# Shaping a minibinder against the copper chaperone CopZ

An isoleucine near the very end of the chain, flanked by a serine and a phenylalanine, distinguishes this site on the copper chaperone CopZ from Clostridiaceae. It lies in a lysine-rich tail, and the site continues across neighbouring strands to a helix. Every structure described here was computed, and every effect on binding was estimated by scoring those models rather than by measurement.

The target sequence, possibly a single domain of the protein, was: MKRVLEIEGMHCMGCVRRATEALEGLDGINTARVDLNEKSAVVDMETEVSEDLLRAALKNVALELVAVKEKKSIFG

The starting design, a minibinder of 94 residues, was: SEREEAKRLLDEMARITSEIAELAKRLSPEEAERLIDKAIEEMGKKFRALKFKTSSEYVELFIEDFSFYFRSRVSKGLPPDPEMIQKFYDFLDQ

In the starting model, binder helix 3 ran along the target's strands and tail, helix 4 met the target's I74 and F75, and helix 2 reached the target's R33. Each substitution was made in the working design, the best found up to that point, and compared with it. Below, residues belong to the binder unless assigned to the target.

## 1. E64->Q

With E64->Q, the binder was predicted to be looser than the working design. E64, on helix 3, had formed a salt bridge with the target's K71. Glutamine keeps the size of glutamate but lacks its charge, and the new complex could not be modelled with confidence. The charge probably helped secure the target's tail, and E64 was retained.

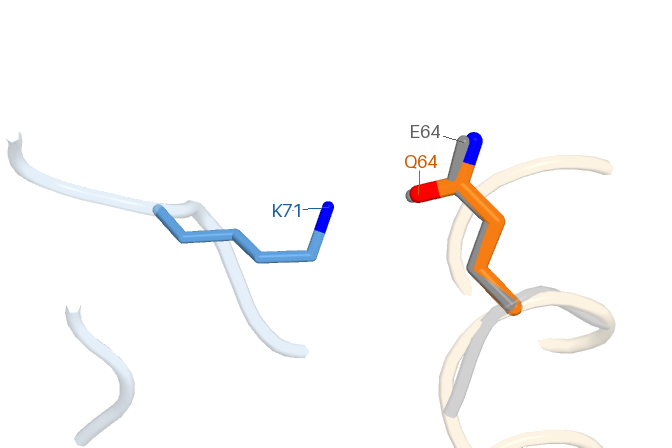
E64->Q, superposed on the earlier design's pose, beside target K71, with the old side chain gray, the new one orange and target residues blue. The close-ups each come from a single predicted structure, whose polar contacts are dashed; the description keeps to bonds found in a majority of the models.

## 2. F68->V

The predicted outcome of F68->V was a loss of binding. The ring of F68, on helix 3, had rested against the target's strands at K2, T31, R33, V42 and D44. Valine is much shorter and presumably could not cover this surface, although the model was too uncertain to show its contacts. Phenylalanine stayed.

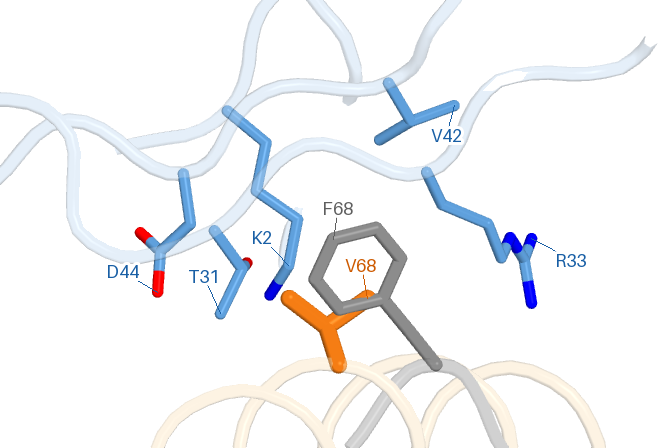
F68->V with target K2, T31, R33, V42 and D44.

## 3. D65->A

Once D65->A was introduced, the modelled interaction weakened. D65, on helix 3, had paired with the charge of target K2 while lying against target S73 and I74, hydrogen bonding to the serine and to the isoleucine's backbone. It thus linked a strand to the tail, which alanine's methyl group cannot do. No reliable binding arrangement emerged, and the substitution was dropped.

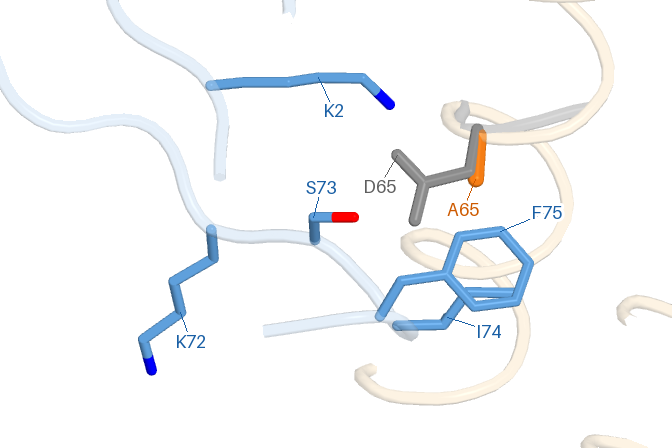
D65->A, superposed on the earlier design's pose, with target K2, K72, S73, I74 and F75.

## 4. R71->W

With R71->W, the binder was predicted to be tighter than the working design. R71, on helix 3, had touched the target's R33, bringing two positive charges together. Tryptophan lay against both T31 and R33 of the target, probably replacing repulsion with a broad ring surface well suited to an arginine neighbour. On helix 2, D37 took over from E33 as the salt-bridge partner of target R33. W71 entered the working design.

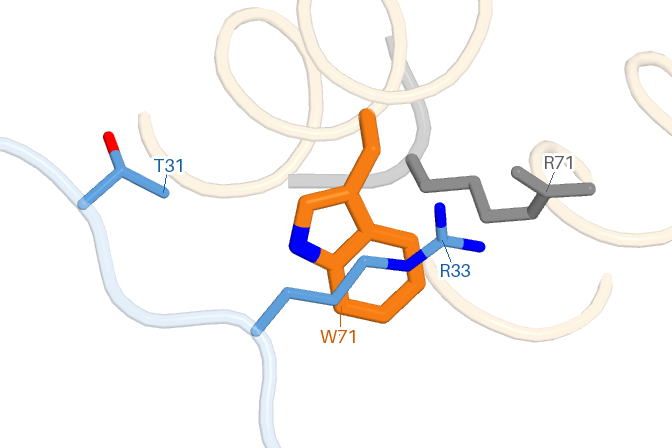
R71->W with target T31 and R33.

## 5. F62->I

The computed outcome of F62->I was a loss of binding. Both side chains touched the target's I74 from helix 3, but in the new design F68 lost contact with target R33. The smaller, branched isoleucine may have fitted less closely against the tail, though the contacts did not establish a cause. F62 was kept.

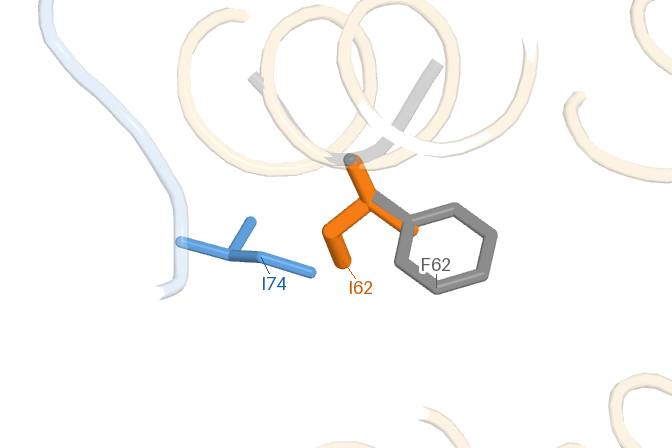
F62->I with target I74.

## 6. F91->N

Once F91->N was introduced, the predicted interaction remained essentially unaltered. F91, on helix 4, had touched the target's I74. Asparagine reached both I74 and F75 of the target, and Y58 also came against that isoleucine. The wider contact may have been offset by placing a polar amide beside hydrophobic groups. The substitution was not adopted.

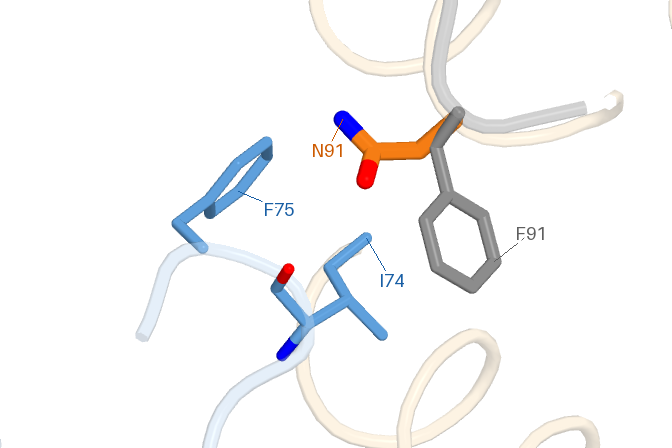
F91->N with target I74 and F75.

## 7. F68->L

With F68->L, the binder was predicted to be far looser than the working design. Leucine is hydrophobic and longer than valine, yet it too left the placement of the binder uncertain. The target surface around T31, R33 and V42 appeared to need the flat face of the ring as well as its nonpolar character. F68 remained.

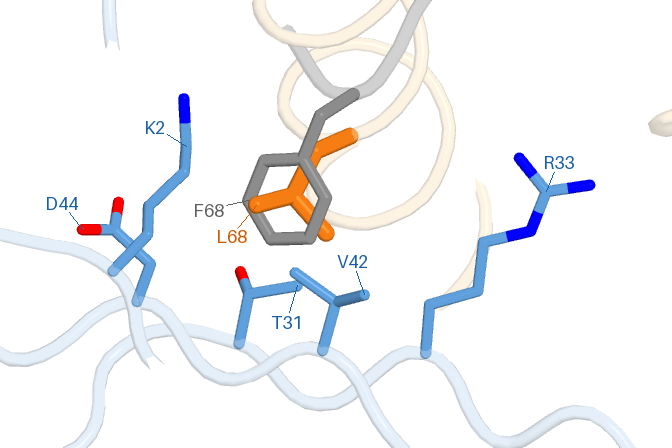
F68->L with target K2, T31, R33, V42 and D44.

## 8. E64->W

The predicted outcome of E64->W was a large loss of binding. Tryptophan removed the charge that had paired with target K71 and added considerable bulk. No dependable model of the complex resulted, so crowding could only be suspected as an added penalty. The design was set aside.

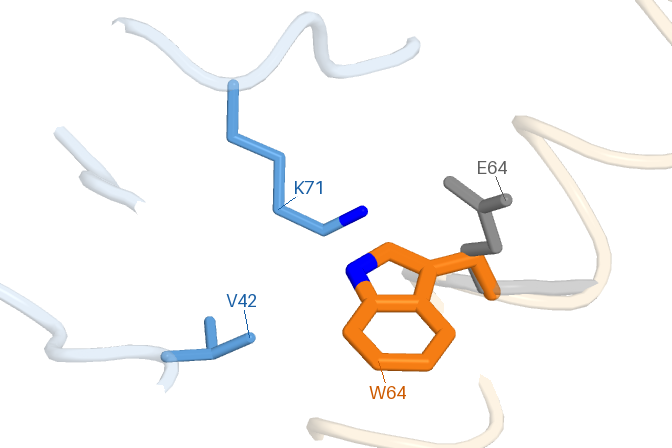
E64->W, superposed on the earlier design's pose, with target V42 and K71.

## 9. F68->M

Once F68->M was introduced, the modelled interaction weakened sharply. Methionine has roughly the reach of phenylalanine but is narrow and flexible, and the binder again could not be positioned confidently on the target's strands. Together with valine and leucine, this suggested that an aliphatic chain was a poor replacement for the rigid aromatic ring, which was retained.

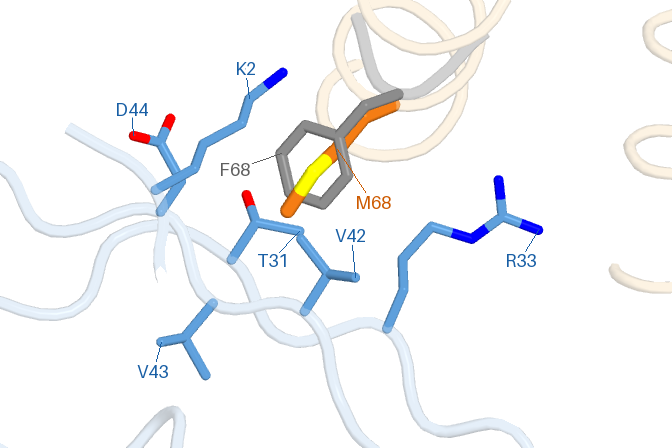
F68->M with target K2, T31, R33, V42, V43 and D44.

## 10. F91->M

With F91->M, the binder was predicted to be tighter than the working design. Where phenylalanine had met only target I74, methionine also met target F75. Y58 came against the target's I74, and E33 regained its salt bridge with target R33. Asparagine had touched the same tail residues without benefit, so the advantage plausibly came from a side chain that was both adaptable and nonpolar. M91 was carried forward.

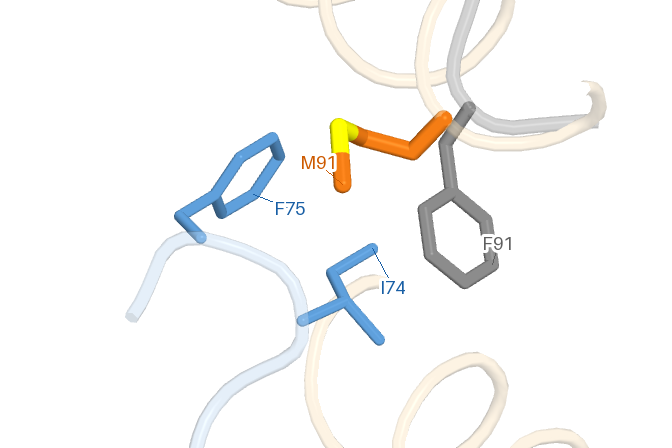
F91->M with target I74 and F75.

## 11. S75->H

The computed outcome of S75->H was a gain in binding. S75, on helix 3, had made no lasting contact with the target. The longer histidine reached E24 on a target helix, lying against it and forming a hydrogen bond, while K76 gained contact with target N30. An imidazole can donate a hydrogen bond to a carboxylate, which probably made it a good match for this edge of the site. H75 joined the working design.

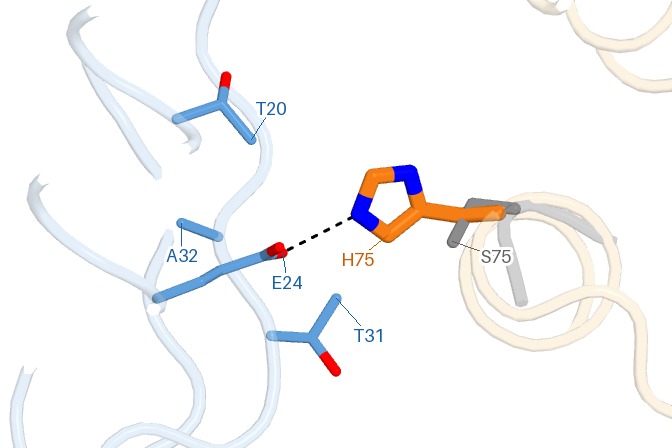
S75->H with target T20, E24, T31 and A32.

## 12. E41->R

Once E41->R was introduced, the predicted interaction persisted much as before. Neither side chain at this helix 2 position engaged the target consistently. The salt bridge from E33 to target R33 disappeared without evident cost, suggesting that it contributed little. E41 was left in place.

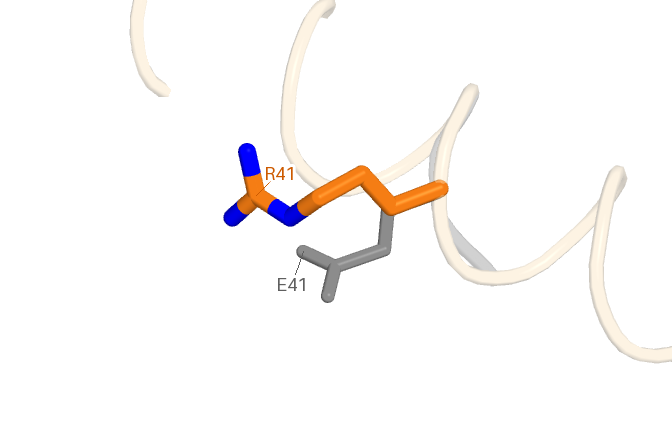
E41->R, with no target residue near enough to be drawn.

## 13. L35->R

With L35->R, predicted binding was on par with the working design. This helix 2 position made no sustained contact with the target as either leucine or arginine, so the added charge apparently had no partner across the interface. Leucine was kept.

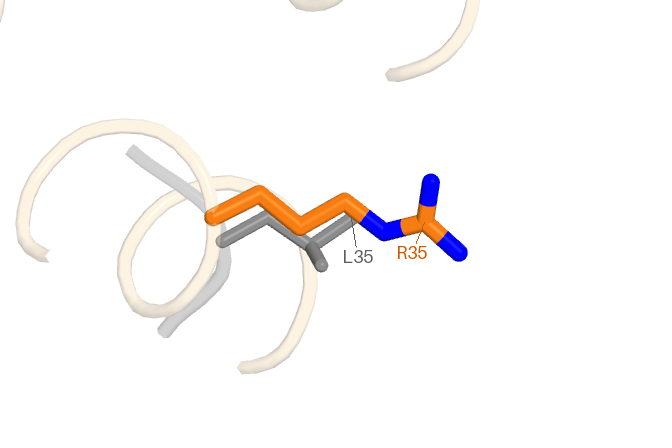
L35->R, with no target residue close enough to appear.

## 14. K45->R

The predicted outcome of K45->R was no real change in binding. The exchange preserved a positive charge on helix 2, and neither residue held any contact with the target. It was not carried forward.

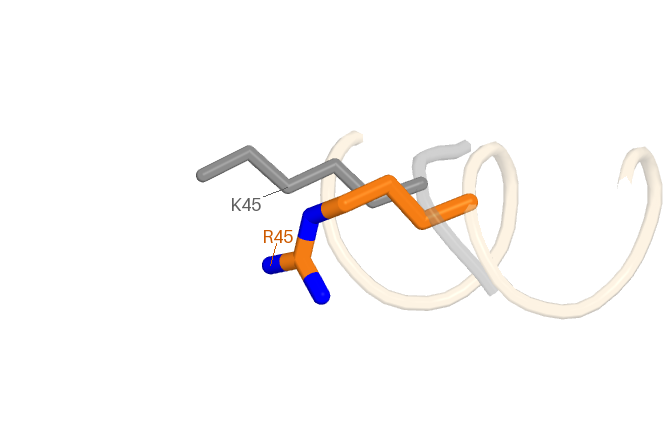
K45->R, with no target residue within drawing range.

## 15. W71->Q

Once W71->Q was introduced, the modelled interaction weakened greatly. In the working design, the tryptophan by then covered the target's T31, A32 and R33. Glutamine touched only the arginine, and the salt bridge from D37 to that residue was lost. Because glutamine is also uncharged, the earlier benefit of tryptophan probably reflected its broad ring and not merely the removal of repulsion. W71 stayed.

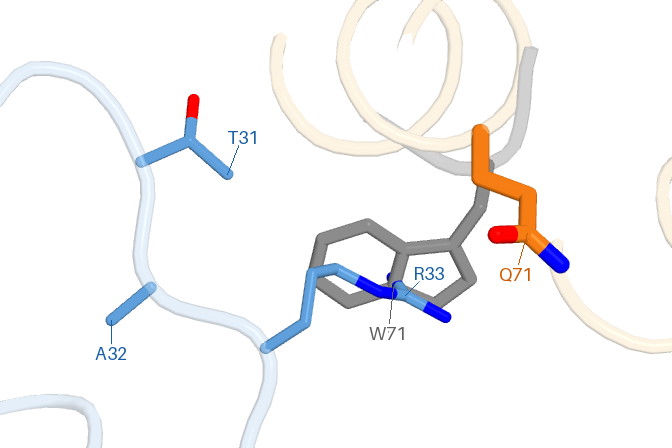
W71->Q with target T31, A32 and R33.

## 16. T54->P

With T54->P, the binder was predicted to hold about as well as the working design. This loop position had no persistent target contact before or after the substitution. F68 drew away from target R33 and K76 from target N30, but these shifts appeared to be tolerated. Threonine was retained.

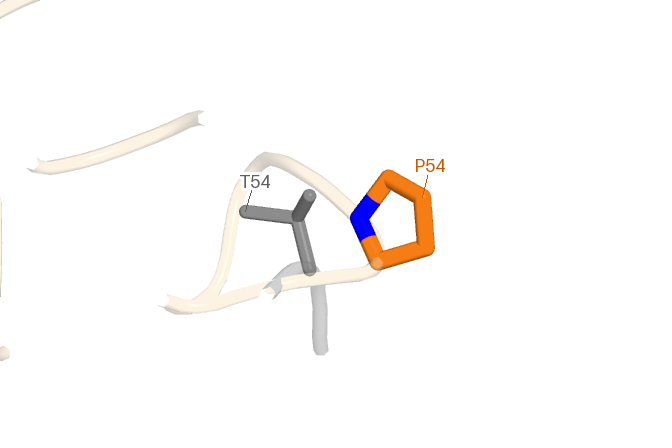
T54->P, with no target residue near enough to be shown.

## 17. E64->T

The computed outcome of E64->T was a loss of binding. The short, neutral threonine only grazed target K71, with which glutamate had formed a salt bridge, and E33 lost its pairing with target R33. Glutamine, tryptophan and threonine differ widely in size but all lack a negative charge, making that the likeliest common cause of their predicted losses. E64 was kept.

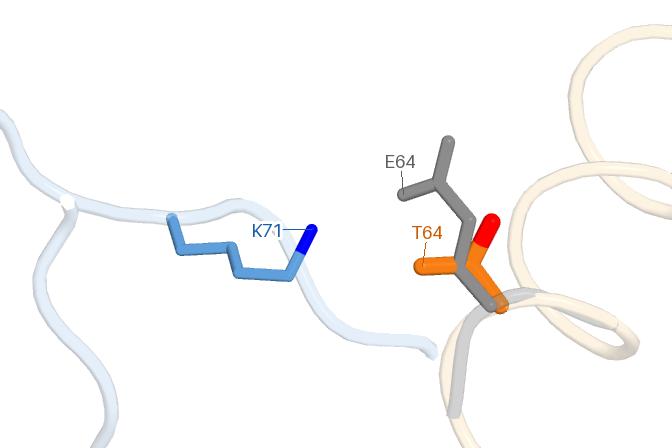
E64->T with target K71.

## The resulting design

The best design overall was the one from step 11, carrying R71->W + F91->M + S75->H. It was predicted to bind far better than the starting design, and its interface was modelled with confidence.

Its sequence was: SEREEAKRLLDEMARITSEIAELAKRLSPEEAERLIDKAIEEMGKKFRALKFKTSSEYVELFIEDFSFYFWSRVHKGLPPDPEMIQKFYDMLDQ

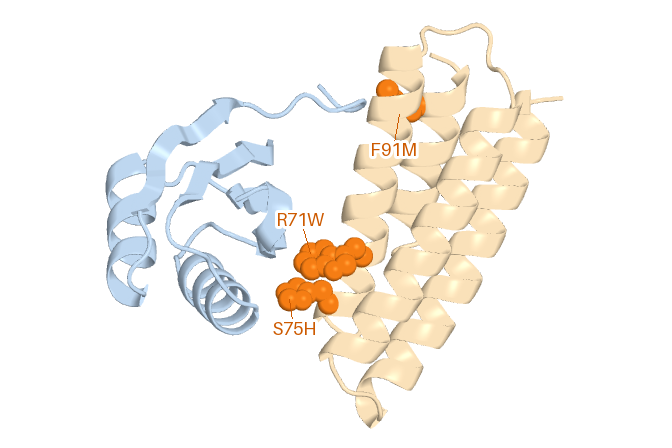
The whole final complex, with the target pale blue, the binder pale orange and the side chains that differ from the start as orange spheres.

## What the predictions favored for this target

Binder helix 3 carried most of the interface. Against the target's strands, the predictions favored broad aromatic rings: F68 over target K2, T31, R33, V42 and D44, and W71 over target T31, A32 and R33. They also favored acidic partners for the target's lysines, with E64 facing K71 and with D65 facing K2 while hydrogen bonding to the tail.

The target's I74 and F75 were best served by a largely nonpolar cradle, with a ring at binder position 62 and a flexible methionine at 91. Y58, M84, K87 and F88 completed it, although they were not varied. At the edge of the site, a histidine at binder position 75 was favored for reaching target E24. Substitutions at binder positions 35, 41, 45 and 54, which lacked lasting target contact, made little predicted difference.

The predictions argued against neutral residues at binder position 64, alanine at 65, isoleucine at 62, aliphatic side chains at 68, and either a small polar residue or a positive charge at 71 beside the target's R33.